# Substitutions at a modelled nanobody–nuclease interface

Target nuclease: MRESKIERDFCKYATKSGCIAYKFSSPARRGVPDRLIVCPNGVSFFIEFKNETGNLSVMQLREIQKLRDRGQRVYVCDHKGQAETILDLELTGAV

Starting nanobody: QVQLVESGGGLAQAGGSLRLSCAASGRTFSNYSMAWFRQPPGKEREFVAAGNRSDGSTYYADSVKGRFTISRDNAKNTVYLQMNSLKPEDTAVYYCAADLYSPGKEAIDYMYWGQGTQVTVSS

A model of the two together, with the target as the first chain:
């Protein structure tokens, strides 16, 4: 599975910010988000990276909704600045 | 977490006006970009309007440009949709939506949603 430049750059930013950016997978489930971000003070959230021209698959859309239905924060991002802004807001508790 | 509640829907005549409100609860309303979507009878949910939290810019679907205006009042944690020159085609359930990032036009871009308010426009 190939990691995009946007995803790699974000993961470096997250690490520098004190977070762990786990590559997220489930052996029995398709379409789970790309990353689970675990940060200080009990903060965690999921990020799905979509490319500039790519659409999410039906399985991805369904899994994202299932996670959101269970109260999980799942963001869909198409560039690094977007993801970095989200992380900054999460870290300040401004979400 | 943000909870959103729409109000202001109802019955209107073609050519008339309605103002929808979306009251947000939660700590950080000002950090959210806000949008309105609608679902006409028997159709998929479609984008109507959005407001960017960071620069105040607004975006509209072509079908509503010049007739609808999105606005927000951060002191009241409320977003509005002023709907003028209503048409029967505007009949739909209207949903308020919120996300931490600049507004997209796809429903998946928005994490939080209200339960909707019915707007019915008669000829």
């Amino acid at each position: 599975m190939r990691e995009s430049k946007i995803e790699r750059d974000f993961c470096k930013y997250a690490t520098k910010s004190g977070c762990i950016a786990y590559k997220f997978s489930s052996p029995a489930r398709r379409g789970v988000p790309d990353r689970l971000i675990v940060c200080p003070n009990g903060v965690s959230f999921f990020i799905e990276f979509k490319n500039e021209t790519g659409n999410l698959s039906v399985m991805q859309l369904r899994e994202i909704q299932k996670l959101r239905d269970r109260g999980q924060r799942v963001y869909v991002c198409d560039h690094k600045g977007q993801a970095e802004t989200i992380l900054d807001l999460e870290l300040t508790g401004a979400v | 977490q943000v909870q959103l509640v729409e109000s202001g829907g109802g019955l209107a005549q073609a050519g008339g006006s309605l103002r929808l409100s979306c009251a947000a609860s939660g700590r950080t309303f000002s950090n959210y970009s806000m949008a309105w979507f609608r679902q006409p009878p028997g159709k998929e949910r479609e984008f109507v309007a959005a407001g960017n939290r960071s620069d105040g810019s607004t975006y509209y679907a072509d079908s509503v440009k010049g007739r609808f205006t999105i606005s927000r009042d951060n002191a009241k944690n409320t977003v509005y949709l002023q709907m003028n020159s209503l048409k029967p085609e505007d009949t739909a359930v209207y949903y308020c939506a919120a996300d931490l990032y600049s507004p997209g036009k796809e429903a998946i871009d928005y994490m939080y949603w209200g339960q909707g308010t019915q707007v019915t426009v008669s000829s």

The site combined hydrophobic target residues on helices (Leu61, Ile64, Leu89) and a strand (Val74 to Val76), polar neighbours such as Lys50, Arg68 and Gln82, and the C-terminal tail, Gly93 to Val95. The starting binder met the tail with CDR1 and covered the remainder with CDR3. Numbering is sequential along each chain and follows no antibody scheme.

All structures and changes in binding were computed by a model that scored predicted interfaces; none was measured. Each step was made from, and compared with, the best design so far.

## CDR3 and the central surface

Step 1 introduced Y101P/I108T/Y112K. Binder Tyr101 had hydrogen-bonded to target His79, Ile108 had rested on target Leu61 and Ile64, and Tyr112 had grazed target Arg73. The variant scored far below the starting design and could not be placed reliably. Losing both a ring and a hydrophobic side chain from the interface probably contributed.

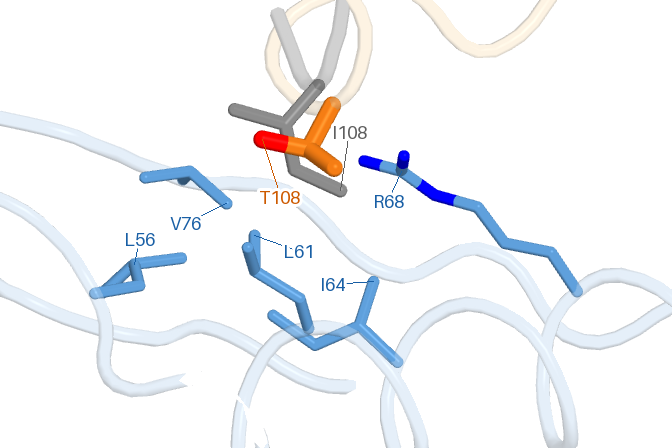
I108T beside target Leu61, Ile64 and Arg68, with the old side chain gray, the new one orange and target residues blue. Each close-up shows one of several predicted models, with close polar atoms joined by dashes; a bond that most other predictions lack is treated as absent in the text.

Step 2, L100P, replaced a leucine that lay against target Tyr75, Leu89 and Val95. It scored far below the starting design, and its pose was uncertain. Proline has less reach than leucine and restricts the backbone, so it may have disturbed both packing and loop shape.

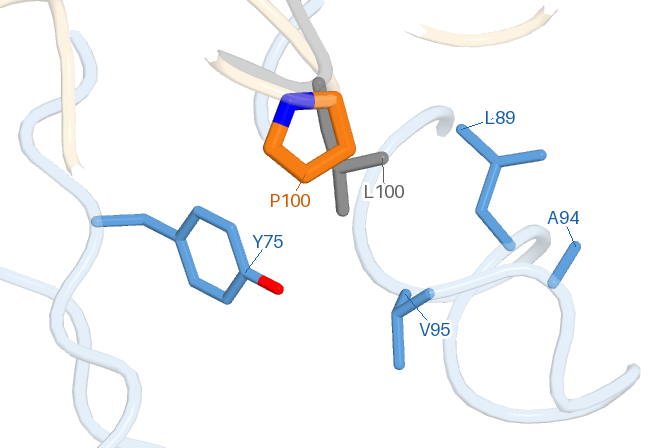
L100P laid onto the earlier pose, with target Tyr75, Leu89 and Val95.

Step 3 combined T28V/N31Q/L100W/Y110D. Binder Thr28 and Asn31 had contacted target Ala94, Leu100 had sat by target Tyr75, and the Tyr110 backbone had hydrogen-bonded to target Arg68. The result scored below the starting design. The nanobody adopted a different pose, in which none of the new residues kept a stable contact. Tryptophan may have been too bulky, but was not tested alone.

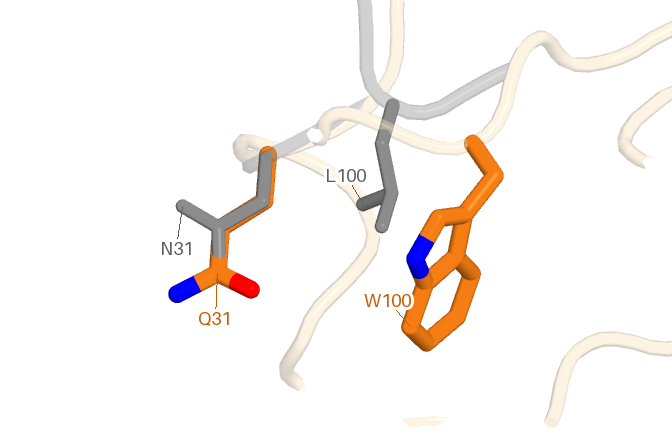
L100W and N31Q, with the old binder laid onto the new pose and no target residue near enough to draw.

In step 4, N31V/Y32F/Y101D/Y110E altered residues that had met target Ala94, Val95 (lightly), His79 and Arg68, respectively. This design scored far below the start and yielded no dependable pose. Exchanging two tyrosines for acidic residues plausibly cost packing or loop stability.

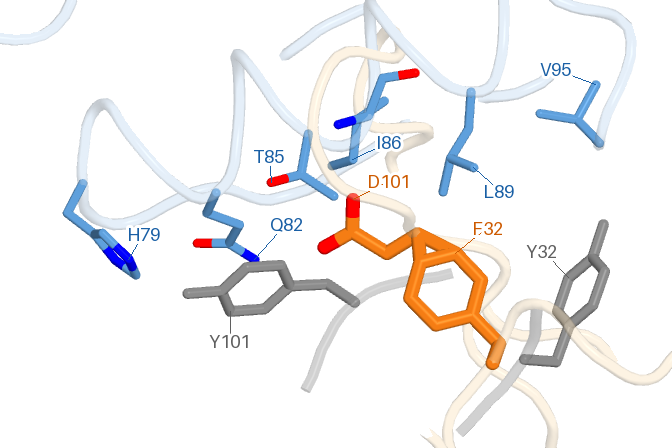
Y101D and Y32F laid onto the earlier pose, with target His79, Gln82 and Val95.

## The target's tail and Leu61 helix

Step 5, N31T, changed an asparagine that hydrogen-bonded to the backbone of target Ala94. It scored below the starting design. Threonine also bonded to that backbone, so the contacts did not explain the decline.

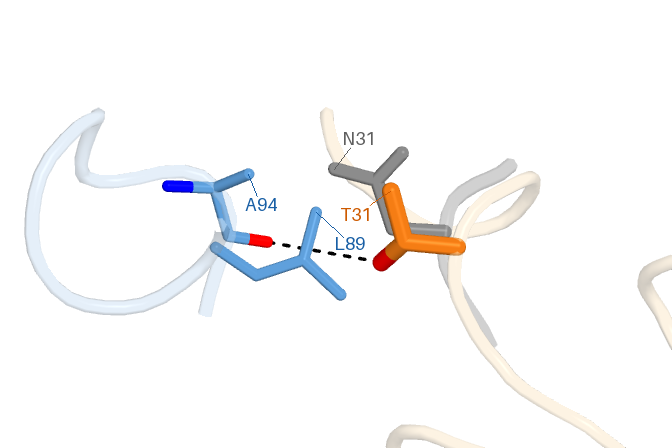
N31T beside target Leu89 and Ala94.

Step 6 made I108T alone, where isoleucine had packed against target Leu61 and Ile64 and bonded through its backbone to target Arg68. The variant scored far below the start, with no reliable placement. Threonine is branched like isoleucine but smaller and polar, suggesting that this patch needed a nonpolar partner. This substitution could by itself have accounted for the loss in step 1.

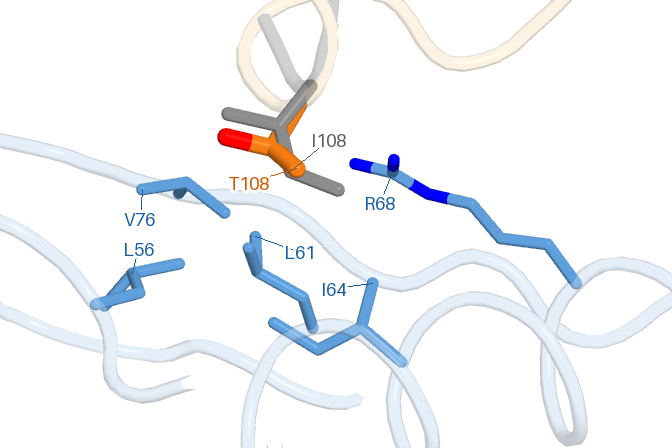
I108T among target Leu56, Leu61, Ile64 and Val76.

Step 7, T28Y, replaced a threonine whose packing was confined to target Ala94. It scored above the starting design and became the best design so far. Binder Tyr28 lay along target Gly93, Ala94 and Val95. These small residues leave the tail's backbone accessible, and a broad ring probably covered it better than threonine could.

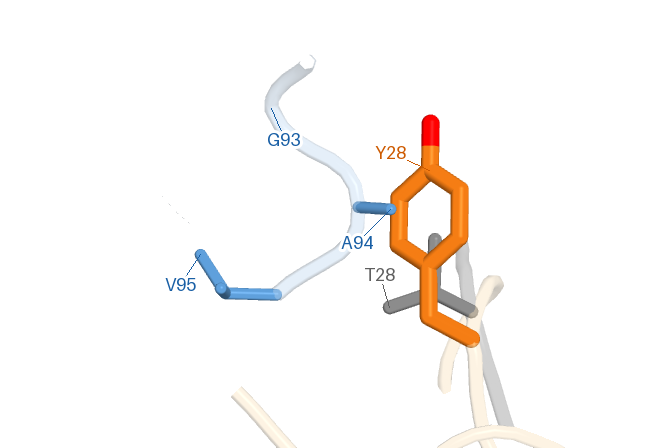
T28Y beside target Gly93, Ala94 and Val95.

Step 8 applied Y28L/Y32I/D109Q/M111E. Binder Tyr28 had covered the tail and Tyr32 had brushed it, while Asp109 had formed a salt bridge with target Lys50 and Met111 had lain across target Arg68 and Arg73 to Tyr75. The combination scored far below the best design so far. No trustworthy pose emerged, and with both loops altered the cause could not be assigned.

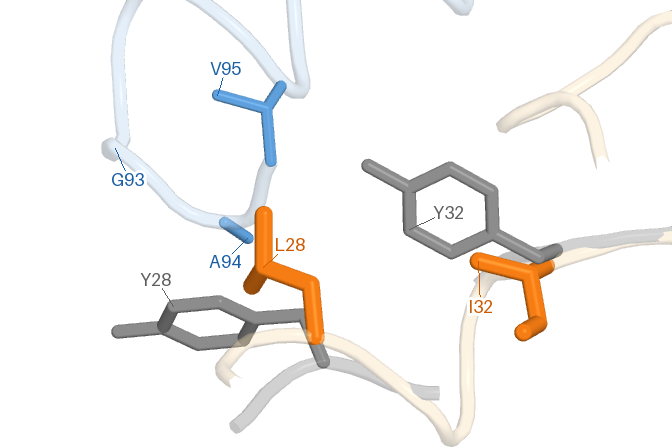
Y28L and Y32I laid onto the earlier pose, with target Gly93 to Val95.

## The polar border at target Lys50 and Arg68

Step 9 introduced S54F/A107P/D109Y. Of the old residues, only Asp109 had a steady partner, target Lys50. The variant scored about level with the best design so far and was not kept. Binder Tyr109 hydrogen-bonded to target Lys50 and Asp78 and packed against Val76 and Asp78. Binder Phe54 grazed target Thr85, and Pro107 made no lasting contact. Elsewhere, binder Tyr101 gained contacts with target His79 and Gly81 while Asn31 lost target Leu89, so gains and losses may have cancelled.

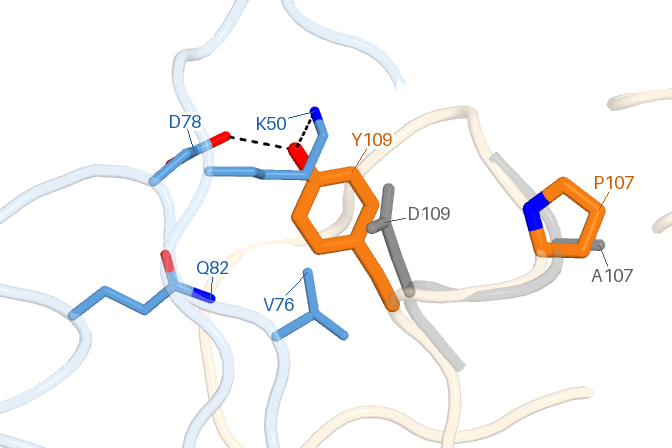
D109Y and A107P with target Lys50, Val76 and Asp78.

Step 10, Y110V, changed a residue whose contact was a backbone hydrogen bond to target Arg68. It scored far below the best design so far, leaving the pose unresolved. A backbone contact did not explain this sensitivity; the ring may have supported CDR3 from within, or branched valine may have distorted the loop.

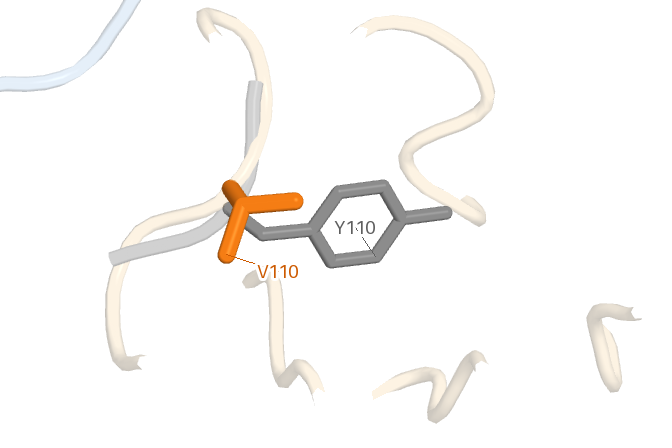
Y110V, with no target residue close enough to draw.

Step 11 made D99G/D109Y/M111Q. Binder Asp99 had no regular partner, Asp109 had paired with target Lys50, and Met111 had spanned target Arg68 and the strand. Scoring above the best design so far, this variant took its place. Binder Tyr109 again bonded to target Lys50 and Asp78 and covered Val76, which binder Ile108 now also reached. Binder Gln111 retained only target Tyr75, and Gly99 made no steady contact. Tyrosine seemed suited to this mixed polar and nonpolar surface, but it had brought no net gain in step 9, so the accompanying substitutions probably mattered.

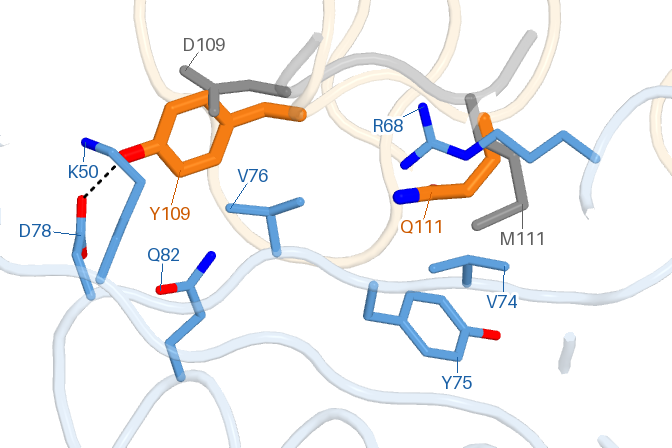
D109Y and M111Q with target Lys50, Tyr75, Val76 and Asp78.

Step 12 combined Y28T/Y101W/E106D/I108T. Binder Tyr28 had covered the tail, Tyr101 had by now settled on target Gln82 and Thr85, Glu106 had skimmed target Lys50, and Ile108 had contacted target Leu56, Leu61, Ile64 and Val76. The design scored far below the best design so far. Binder Asp106 formed a salt bridge with target Lys50, but Thr28 kept only target Ala94, Trp101 only target Gln82, and Thr108 lost target Ile64 and Val76. The lost packing apparently outweighed the new charge pair.

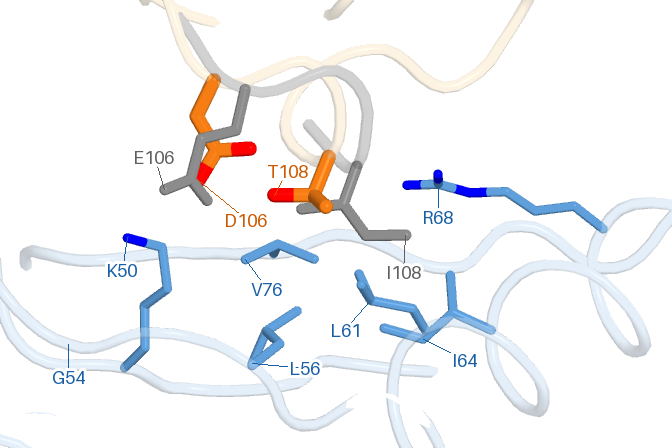
I108T and E106D with target Lys50, Leu56, Leu61 and Ile64.

## From the target's Gln82 helix to its tail

In step 13, Y28T/S54F/A107P replaced the tyrosine on the tail and two residues without stable contacts. It scored far below the best design so far. Binder Phe54 packed against target Thr85 and Pro107 stayed free, while Thr28 lost target Gly93 and Asn31 lost target Leu89. Given step 7, removal of the Tyr28 ring was a likely contributor.

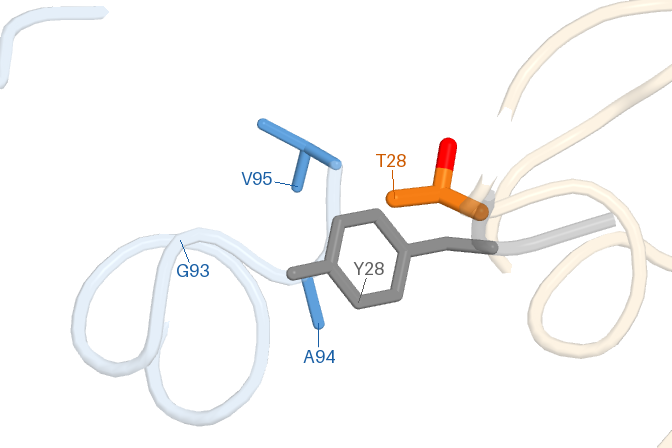
Y28T beside target Gly93, Ala94 and Val95.

Step 14 introduced N31L/L100N/S102L/Y109E. Binder Asn31 had bonded to the tail, Leu100 had nestled among target Tyr75, Ile86, Leu89 and Val95, Ser102 had brushed target His79 and Gln82, and Tyr109 had bridged target Lys50 and Asp78. The variant scored far below the best design so far and had no credible pose. A polar amide in the hydrophobic cluster and a carboxylate near target Asp78 were both plausible liabilities.

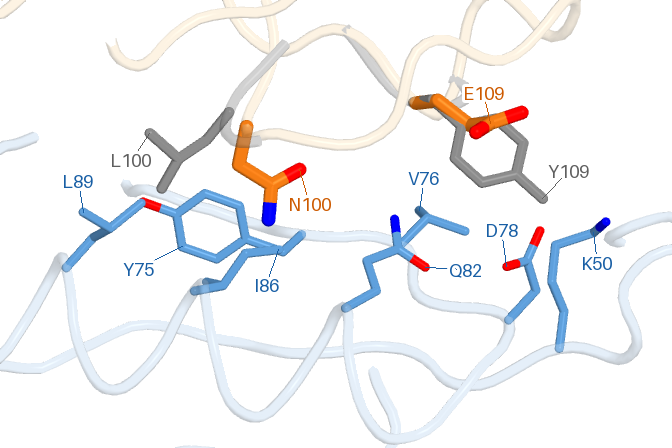
L100N and Y109E laid onto the earlier pose, with target Lys50, Tyr75, Asp78 and Leu89.

Step 15 applied Y101L/S102Q/A107W. Binder Tyr101 had leaned on target Gln82 and Thr85, Ser102 had lightly met target His79 and Gln82, and Ala107 had no steady partner. This scored far below the best design so far, and the complex could not be modelled with confidence. The missing ring or crowding by the two larger side chains may have been responsible.

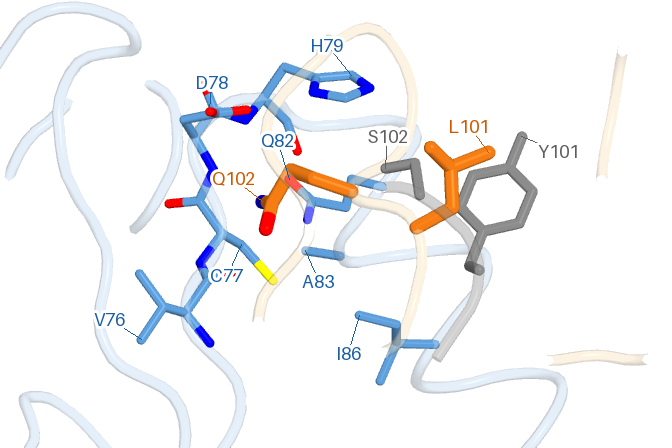
Y101L and S102Q laid onto the earlier pose, with target Asp78, His79, Gln82 and Ile86.

Step 16, Y101F/S102N/Y110F, altered the same pair beside target Gln82, plus the tyrosine whose backbone bonded to target Arg68. The result scored far below the best design so far, without a reliable pose. Both rings were preserved, which pointed to a role for a tyrosine hydroxyl or to limited room at binder position 102.

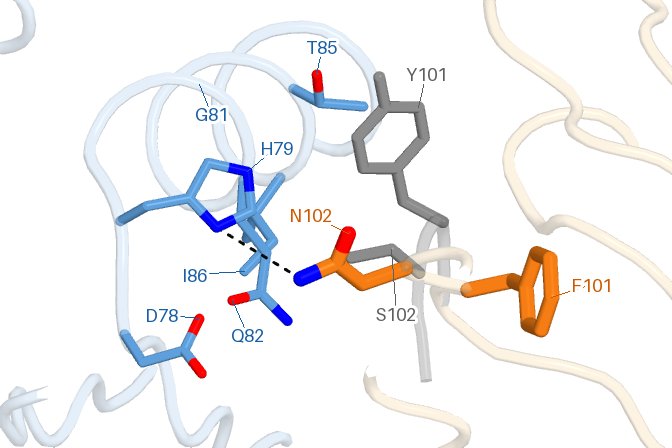
Y101F and S102N with target His79, Gln82 and Thr85.

## The surfaces around target Val76

Step 17 made Y32V/L100P/I108T/Q111L. Binder Tyr32 had touched target Val95, Leu100 and Gln111 had shared target Tyr75, and Ile108 had covered the patch around target Leu61. The design scored far below the best design so far and could not be positioned confidently. L100P and I108T had each been damaging alone and probably were so again.

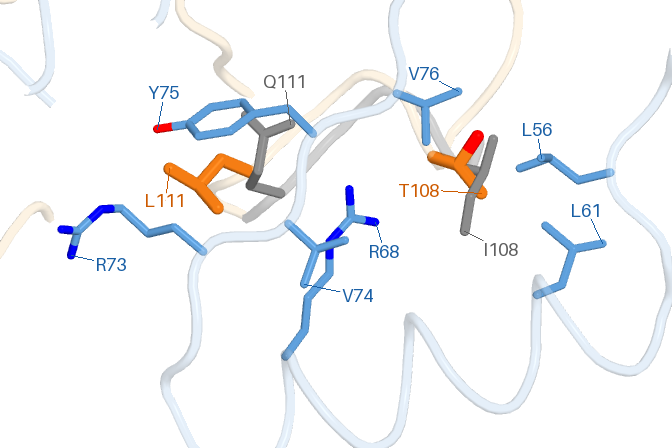
I108T and Q111L with target Leu61, Arg68, Tyr75 and Val76.

In step 18, Y28N/Y101N/I108Y/Y109A replaced the residues lying on the target's tail, Gln82 helix, Leu61 patch and Lys50–Asp78 pair, respectively. It scored far below the best design so far. Binder Asn28 kept only target Ala94, Asn101 bonded to the backbone of target Val76, Tyr108 gained target Lys50 but lost Ile64, and Ala109 had no stable contact. Binder Leu100 also lost target Ile86. The new contacts seemingly could not offset removal of the three original tyrosines.

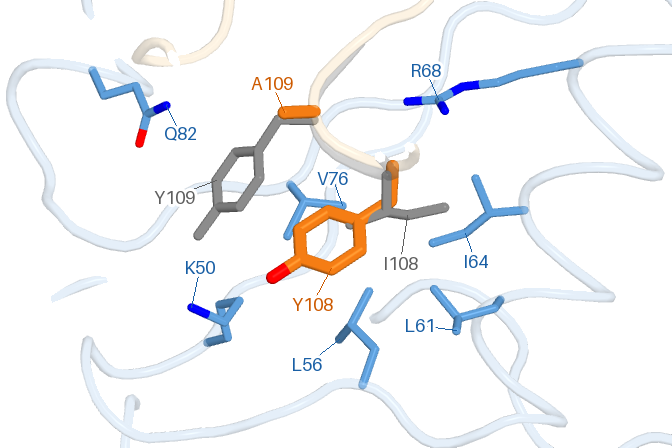
I108Y and Y109A with target Lys50, Leu61, Ile64 and Val76.

Step 19 introduced N52S/S54F/P103A/I108V. Only Ile108 had steadily engaged the target, at Leu56, Leu61, Ile64, Val76 and Arg68. The variant scored above the best design so far and replaced it. Binder Val108 preserved all those contacts, Phe54 packed against target His79, Gly81 and Gln82, and Ser52 and Ala103 had no regular partners. The added ring may have helped, although in steps 9 and 13 it met target Thr85 with no net gain, so its placement appeared to depend on the other substitutions.

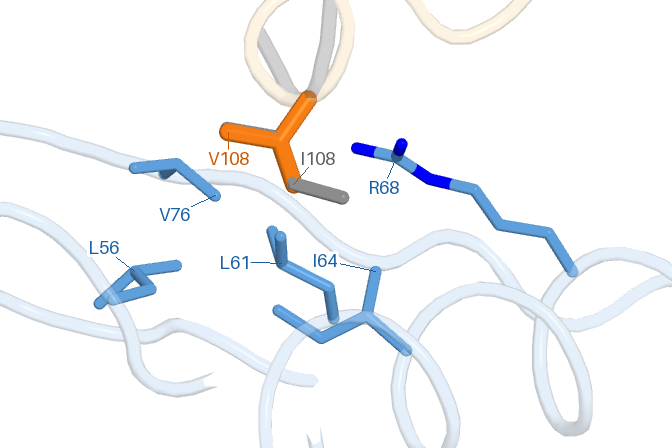
I108V among target Leu56, Leu61, Ile64, Arg68 and Val76.

## The whole interface

The overall best design came from step 19 and carried T28Y/N52S/S54F/D99G/P103A/I108V/D109Y/M111Q. It scored far above the start, with a confidently predicted interface.

Final nanobody: QVQLVESGGGLAQAGGSLRLSCAASGRYFSNYSMAWFRQPPGKEREFVAAGSRFDGSTYYADSVKGRFTISRDNAKNTVYLQMNSLKPEDTAVYYCAAGLYSAGKEAVYYQYWGQGTQVTVSS

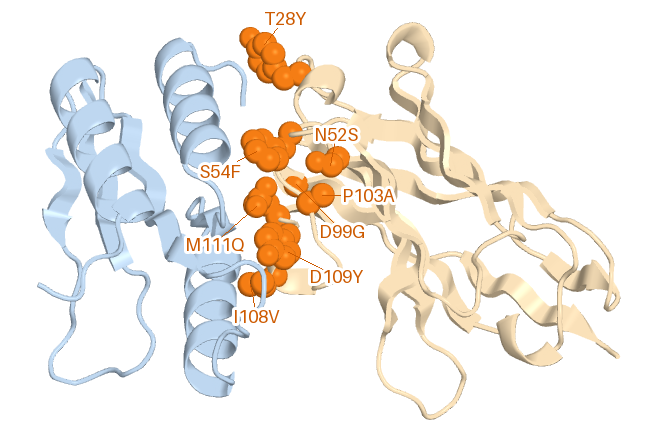
The final complex, with the target pale blue, the binder pale orange and side chains that differ from the start as orange spheres.

The predictions favored two aliphatic anchors in the binder's CDR3: leucine at 100, against target Tyr75, Ile86 and Leu89, and isoleucine or valine at 108, against target Leu56, Leu61, Ile64 and Val76. Valine and threonine are similar in size, so polarity was the likelier problem at 108. In CDR1, the predictions favored tyrosine at 28 along the target's tail, the only gain traced to a single substitution, and asparagine over threonine at 31.

With support only from combinations, they also favored binder Tyr109 between target Lys50 and Asp78, and binder Phe54, Tyr101 and a small Ser102 around target Gln82. Binder Tyr110 was best retained, although it met target Arg68 through its backbone. The clearest choices to avoid for predicted binding were proline at 100, threonine at 108 and valine at 110, followed by combinations that gave up hydrophobic or aromatic packing for small polar or acidic side chains.